The target is a DNA-deoxyinosine glycosylase from unclassified Candidatus Omnitrophota, or possibly one domain of it.

Target sequence: MKDTIVGFPPIVNNKSKVLVLGSMPGIRSLELNQYYGHSQNHFWKIISKITSSDVVNSYEARVKILQKNRIALWDVIHSCHRSKTSSDSMIRNAIMNDFEAFFKDYPNIKKVFCNGKTALMLFKNHFSHIKLPVEYLPSTSPAFAKPQDWKLKQWRVLLA

Starting binder sequence: QEEEEEEEEIFFFFFNQLVMFEDLVEIGADLVDQGIMTKEQYKKLAERLDESIKKIQKEFEEFLEKLKKQ

Predicted structure:
């Protein structure tokens, strides 16, 4: 018995200048069908602060902030299979998103930022042939043990 | 070919460990939202989970770098 997890389509438009990547949606994000949907994830608050936007709770308003600031959002993994038998939740048969086609369709994107080390390692391992600059950003996960002000300073490079 | 299959198995071994710990991070956050765990208890749990995640990420990175060197 297999369960297919499919990631979200990218948030992007023809004016997008930078791409932010996670590895794949978390449990709560999948339930809500929203990027970074868990209330404890810091992503949306960080985005509001670095863009000098009001903190908003509406997902549609959050997406508009990204688009206004020319920030595209996606994940590295397109889909994967996750076993549901017993306590076995092993991920297998991961299919990556087609980044070559994506960057061809959105040629104004000039830099990739990876939210967390796992996304960075996945992207570099599978897409090292892509010539765009790739940078690490400290994870917005609530588990990432660094002060919020420090994380905020690191994330400001997204708009530099 | 057989080496490539082993390398893929090791790759997914590390990836699955990271996913499992990230799932635990979310489960803990849900327990806070439900009032079962305090924010202070969750902070301690999250710090220990983060330590494990960073350790796995370091080992994973080392594995990937060895693959580059052949």
């Amino acid at each position: 018995m297999k369960d297919t997890i499919v990631g979200f389509p990218p948030i992007v438009n023809n004016k997008s200048k930078v791409l932010v990547l996670g590895s794949m949606p978390g449990i709560r994000s999948l339930e809500l069908n929203q990027y970074y949907g868990h209330s404890q994830n810091h992503f949306w608050k960080i985005i509001s602060k670095i863009t000098s936007s009001d903190v908003v709770n509406s997902y549609e308003a959050r997406v508009k902030i990204l688009q206004k600031n020319r920030i595209a959002l996606w994940d590295v993994i397109h889909s994967c299979h996750r076993s549901k038998t017993s306590s076995d939740s092993m991920i297998r048969n991961a299919i990556m998103n087609d980044f070559e086609a994506f960057f061809k369709d959105y040629p104004n994107i000039k830099k990739v930022f990876c939210n967390g080390k796992t996304a960075l390692m996945l992207f570099k391992n599978h897409f090292s042939h892509i010539k765009l600059p790739v940078e690490y950003l400290p994870s917005t996960s609530p588990a990432f043990a660094k002060p919020q002000d420090w994380k905020l300073k690191q994330w400001r490079v997204l708009l530099a | 070919q057989e080496e490539e299959e082993e390398e893929e198995e090791i790759f997914f071994f590390f990836f699955n460990q990271l996913v499992m710990f990230e799932d635990l991070v979310e489960i803990g956050a849900d327990l806070v939202d439900q009032g079962i765990m305090t924010k202070e208890q969750y902070k301690k749990l999250a710090e220990r989970l983060d330590e494990s995640i960073k350790k796995i990420q370091k080992e994973f990175e080392e594995f990937l770098e060895k693959l580059k060197k052949q």

All structures and binding outcomes described here come from computation, not measurement.

The first mutant is E26D + A29K + D30E + D50L. Binder E26 hydrogen-bonds to the backbone of target I27 and R28, A29 and D30 contact target H38, and D50 bonds to the backbone of target A145. Predicted binding is far worse. No reliable complex emerges, perhaps because these hydrogen bonds depend on precise side-chain reach and chemistry.

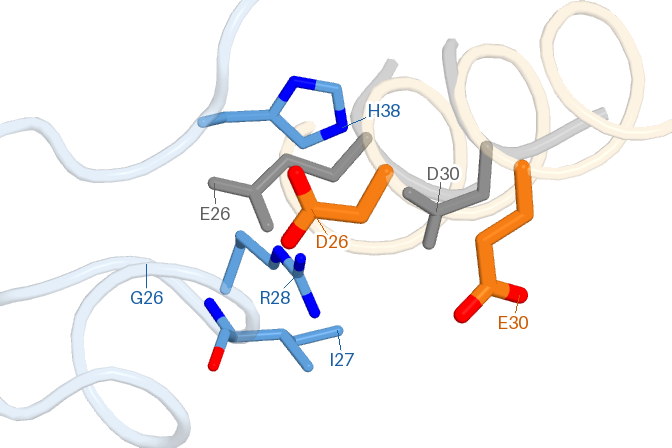
E26D and D30E overlaid on the earlier pose near target I27, R28 and H38, with old side chains gray, new ones orange and target residues blue. Dashes in these pictures mark polar contacts in a single prediction; the text goes by what most predictions agree on, which may be fewer bonds.

V19Y + L64N alters a first-helix valine resting on target I91 and a second-helix leucine against target N125. It ranks far lower. The tyrosine reaches target M24, R82 and the P25 backbone, while the asparagine only grazes N125. Crowding at one site or lost packing at the other could outweigh the added contacts.

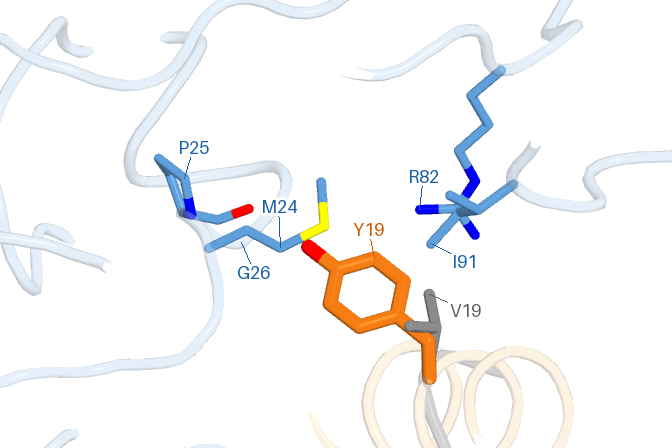
V19Y beside target M24, P25, R82 and I91.

In F11N + F12I + N16E + A29I, the original phenylalanines cover target L122, H126 and A94, N16 bonds to the target's I91 backbone, and A29 meets its H38 and Q40. This is a much poorer predicted binder, with no dependable pose. Losing hydrophobic cover at position 11 is one plausible cause.

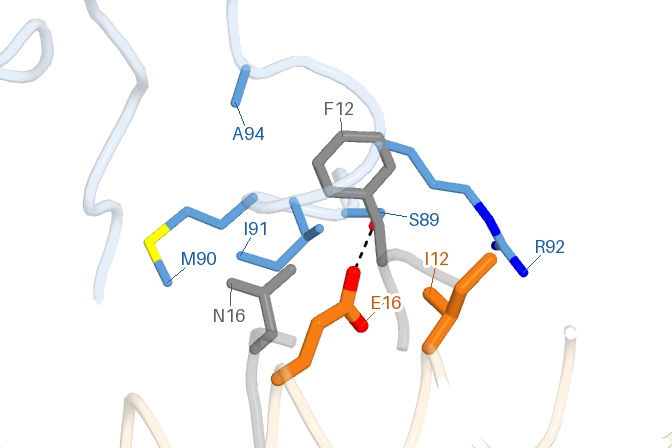
N16E and F12I near target M90, I91 and A94.

E26Q + A46F changes the glutamate bound to the target's I27 and R28 backbone and an alanine touching target A143. The modelled interface deteriorates sharply. Glutamine stays against H38 but loses those backbone bonds, while phenylalanine spreads over target P142, A143 and A145. A charged carboxylate probably suits the loop's backbone NH groups better than a neutral amide.

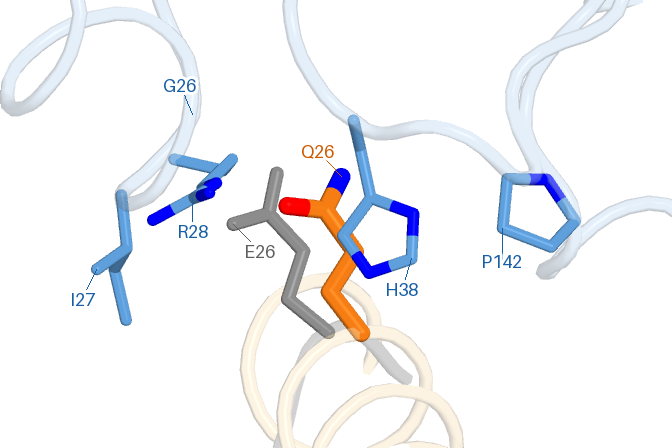
E26Q beside target I27, R28 and H38.

F12G + N16S shrinks two residues facing one target loop, F12 at A94 and N16 at M90 and I91. The mutant ranks higher and becomes the best design so far. Serine retains the I91 backbone bond, and binder F11, V19 and E22 gain contacts with target M96, M24 and S141, respectively. Smaller side chains may let the helix settle closer, though neither swap is tested alone.

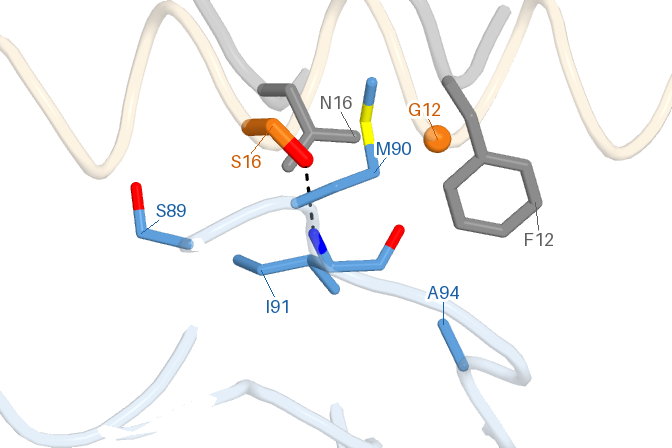
N16S and F12G near target M90, I91 and A94.

Next comes F15Y + S16G + L18Y + E26I. Binder F15 sits among target M24, I77, I91, T118 and L122, S16 bonds to I91, L18 touches T118, and E26 holds the I27 and R28 backbone. The combination is expected to hurt considerably. Y15 gains a hydrogen bond to target S23, but the backbone bonds made by S16 and E26 disappear, probably a poor exchange.

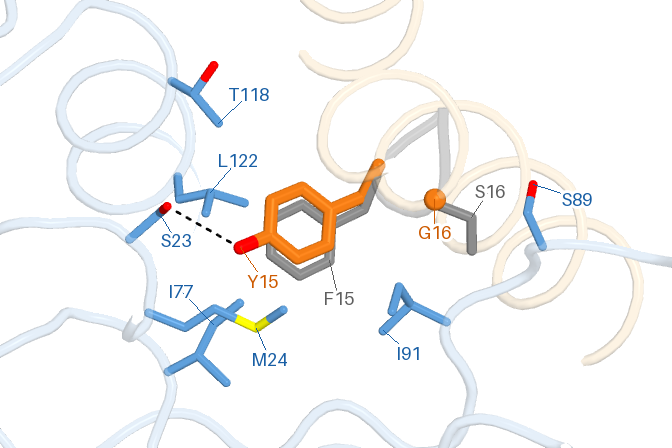
F15Y and S16G among target S23, M24, I77, I91 and L122.

L24R + A46V involves a leucine with no stable target contact and an alanine that only brushes target P142 and A143. It is predicted to bind better, and both swaps are carried forward. Neither new residue engages the target much, although binder I27 now meets target I27 and D50 rests on target A145. The direct contacts do not explain the gain.

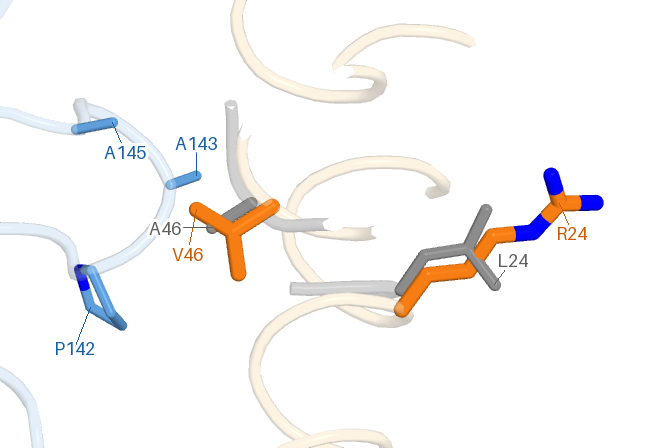
A46V and L24R, with target P142, A143 and A145.

V25R + E61Q replaces a valine lying on target P142 and A143 and a glutamate paired with target K117. The result ranks far below the best design so far and has no convincing pose. Arginine may fit poorly on that small nonpolar surface, and glutamine cannot preserve the salt bridge.

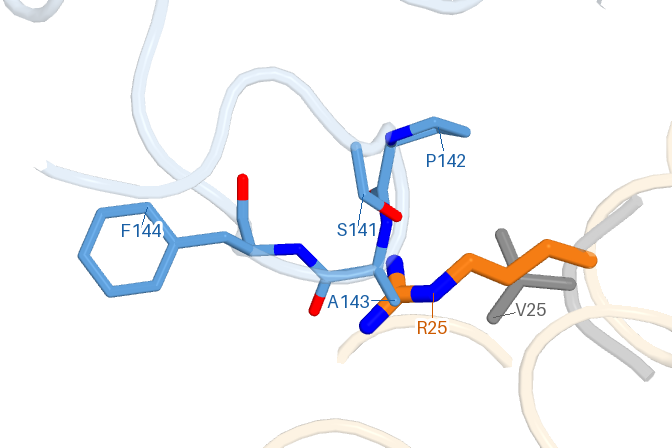
V25R overlaid on the earlier pose beside target P142 and A143.

F15A + D50E alters the ring seated among target M24, I77, I91 and T118, along with the aspartate against target A145. Binding is predicted to be much worse, and no reliable arrangement is found. Alanine would leave most of the hydrophobic pocket empty, although the longer acid at position 50 may also contribute.

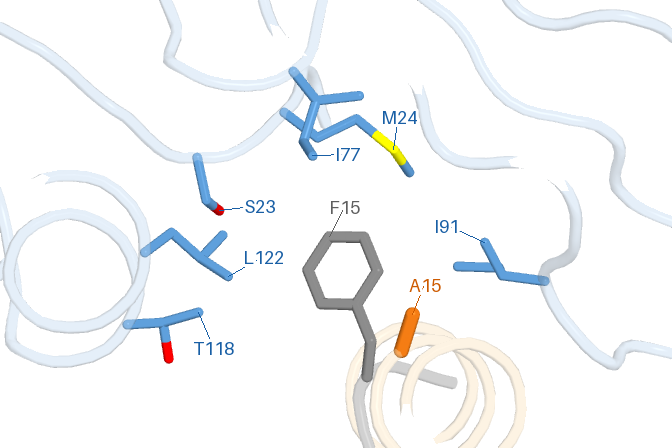
F15A overlaid on the earlier pose among target M24, I77, I91 and T118.

In S16W + I53V, the serine bonds to the target's I91 backbone and the isoleucine barely reaches target A143. The modelled interface deteriorates markedly. Tryptophan lies across target S89, M90 and I91 without that bond, while binder Q57 loses its bond to target T118 and E61 its salt bridge to K117. The large ring may shift the whole binder.

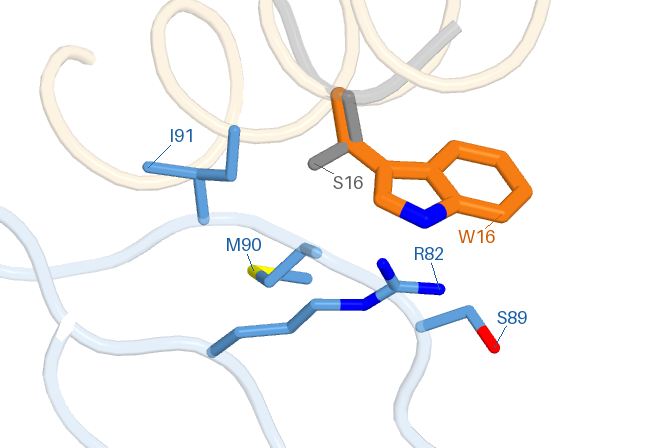
S16W against target S89, M90 and I91.

D30H + Q57D changes an aspartate linked to target R28 and H38 and a glutamine that lies along target K117 and M121 while bonding to T118. It ranks far lower, without a trustworthy pose. Histidine lacks the negative charge that complements R28, and aspartate may be too short to do glutamine's job.

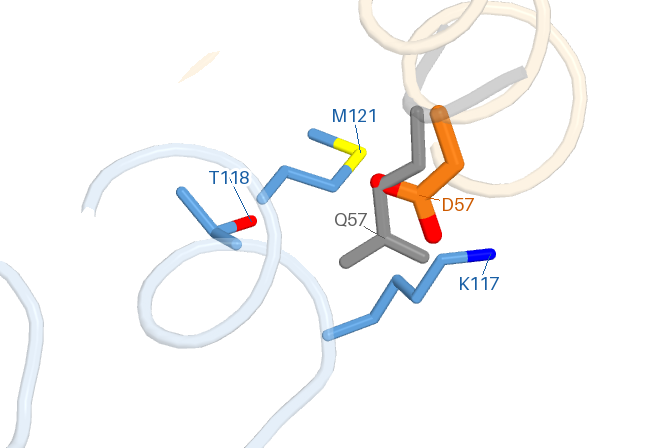
Q57D overlaid on the earlier pose near target K117, T118 and M121.

G12Y + D23W + K54W + E61L enlarges a glycine near target I91, an aspartate on target I27 and a lysine near target F144, and replaces the glutamate paired with K117. This is a poorer predicted binder. Tyrosine contacts the target from I91 to A94, and W23 reaches target I5 and R82. The extra packing apparently fails to repay the lost K117 salt bridge and the lost bond from Q57 to T118.

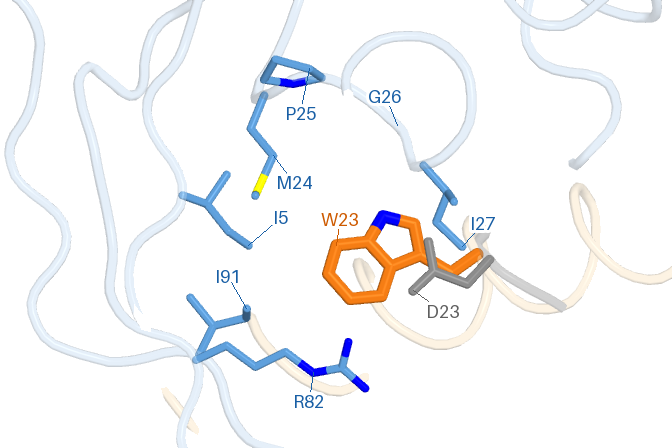
D23W beside target I5, I27 and R82.

S16R + D23E + I27V + F60K touches the serine bonded to target I91, two binder residues packed against target I27, and the phenylalanine covering target M121 and L122. Together the swaps are expected to hurt badly. No firm pose remains, possibly because long, charged side chains suit neither the close approach at position 16 nor the hydrophobic patch at 60.

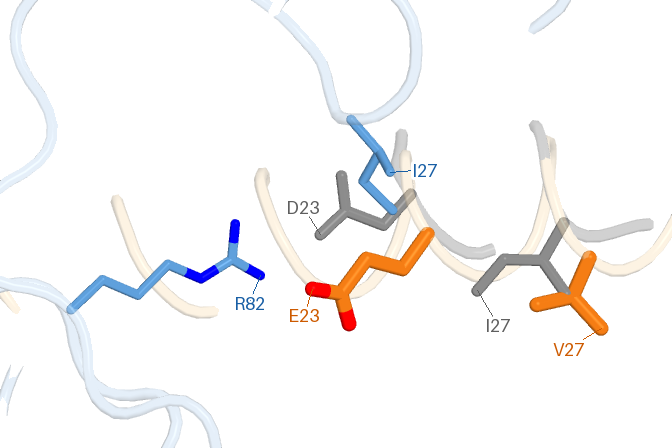
D23E and I27V overlaid on the earlier pose near target I27 and R82.

With F13Y + E26M, the original phenylalanine only skims target M90, whereas the glutamate bonds to the target's R28 backbone. The mutant ranks much lower. Tyrosine stays peripheral, and methionine packs against target H38 and P142 but loses the R28 bond. As with glutamine and isoleucine here, the missing carboxylate is the likely cost.

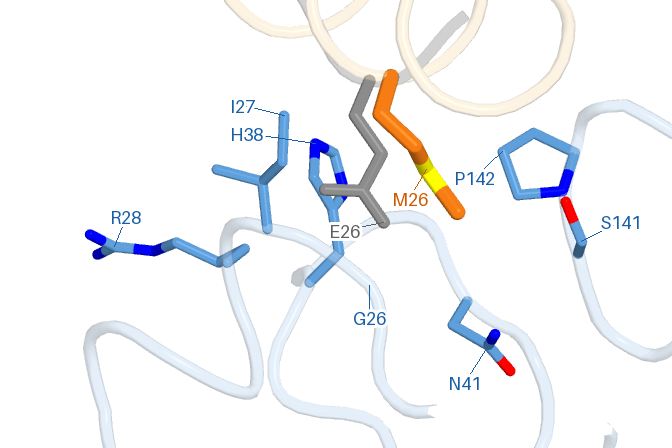
E26M near target R28, H38 and P142.

F15T + E22I removes the ring in the target's M24, I77 and I91 pocket and the glutamate bonded to target S141. Predicted binding worsens greatly, leaving no credible complex. Threonine is probably too small and polar for the pocket, and isoleucine's side chain cannot hydrogen-bond.

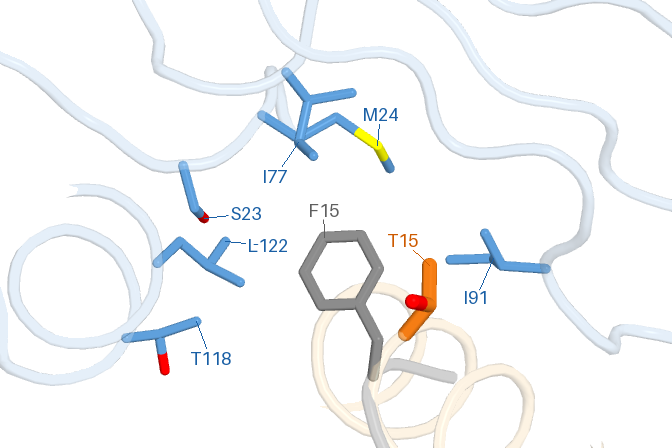
F15T overlaid on the earlier pose among target M24, I77, I91 and T118.

V19A + K68D shortens residues resting on target I91 and N125, respectively. The modelled interface deteriorates substantially. Both replacements only graze their former partners. Alongside the tyrosine mutant, this suggests that position 19 favors a medium-sized hydrophobic residue, though both mutants also weaken contact with N125.

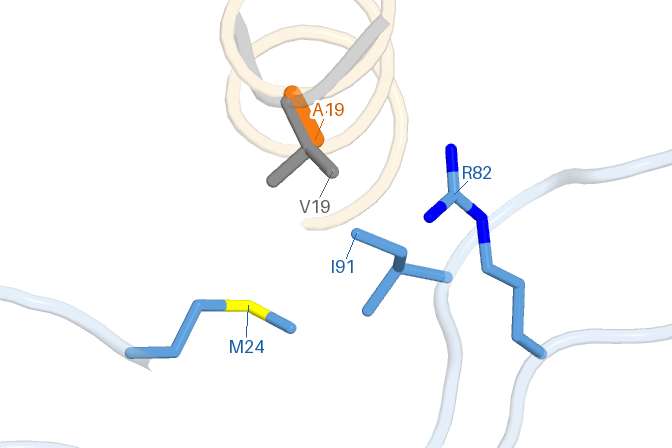
V19A near target M24, R82 and I91.

F14L + L18I + I36K + L64Y combines two positions without steady target contact, 14 and 36, with leucines against target T118 and N125. It is a better predicted binder and becomes the best design so far. Y64 packs against N125 and H126 and hydrogen-bonds to the histidine, while F15 adds contacts with target S23 and L122. Binder I18 barely reaches T118, and S16 loses its I91 bond. The tyrosine is a plausible contributor, but its effect is not isolated.

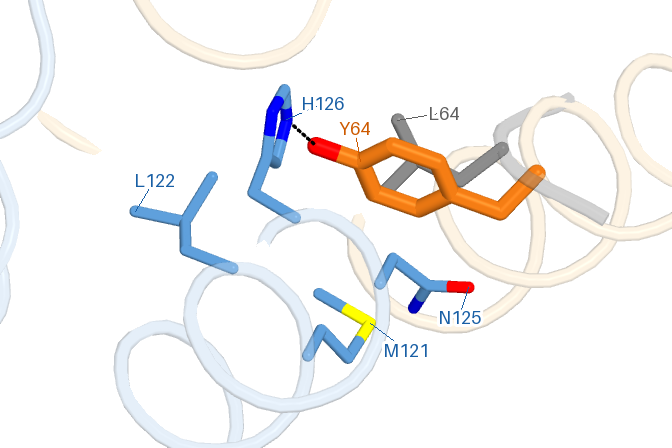
L64Y beside target L122, N125 and H126.

I27Q + K58A changes the binder isoleucine touching target I27 and a lysine with no lasting target contact. The ranking is essentially unchanged, and the swaps are not kept. Glutamine makes only faint contact, while S16 regains its I91 bond and F15 loses target L122. The packing at position 27 seems dispensable.

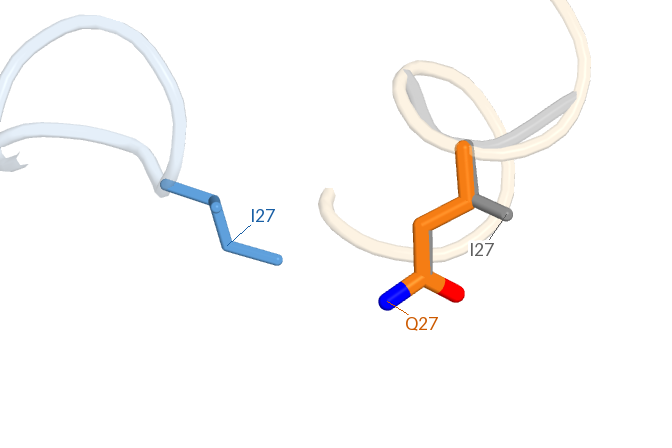
Binder I27Q beside target I27.

G12E + F15Y + I18D + D50N alters the glycine near target M90 and I91, the pocket phenylalanine, the isoleucine near target T118 and the aspartate bonded to the target's A145 backbone. It is predicted to bind far worse, with no settled pose. Added charges and a hydroxyl around the hydrophobic center may be costly to bury, and asparagine may hold the backbone less well.

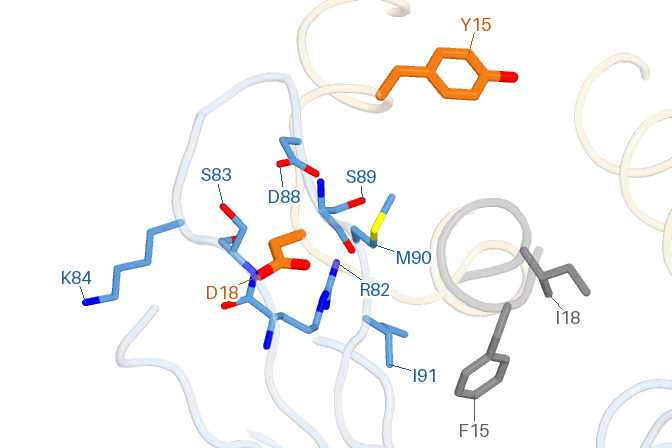
F15Y and I18D overlaid on the earlier pose, with target R82, S89, M90 and I91.

The best design overall carries F12G + F14L + N16S + L18I + L24R + I36K + A46V + L64Y. It ranks far above the starting binder and has a confidently predicted interface.

Final binder sequence: QEEEEEEEEIFGFLFSQIVMFEDRVEIGADLVDQGKMTKEQYKKLVERLDESIKKIQKEFEEFYEKLKKQ

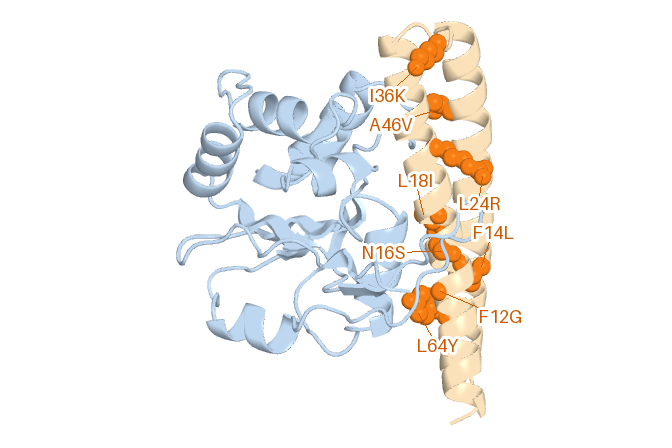
The final complex, with the target pale blue, the binder pale orange and side chains that differ from the start shown as orange spheres.

For this target, the predictions favor a hydrophobic center: binder F15 among target M24, I77, I91 and L122, flanked by F11 and a medium-sized V19. Small residues at binder positions 12 and 16 suit the loop around target I91. Binder V25 covers target P142 and A143, F60 covers M121, and tyrosine at 64 offers both packing and a hydrogen bond at H126.

Around this center, the predictions favor polar side chains of the right length and charge. Binder E26 holds the target's R28 backbone, D30 pairs with R28 and H38, E22 with S141, D23 with R82, D50 with the A145 backbone, Q57 with T118 and E61 with K117. They disfavor replacing E26 or F15, putting bulk at position 16, and trading polar anchors for extra packing. Because every mutant combines several swaps, these preferences remain inferences, best supported where different swaps at one position point the same way.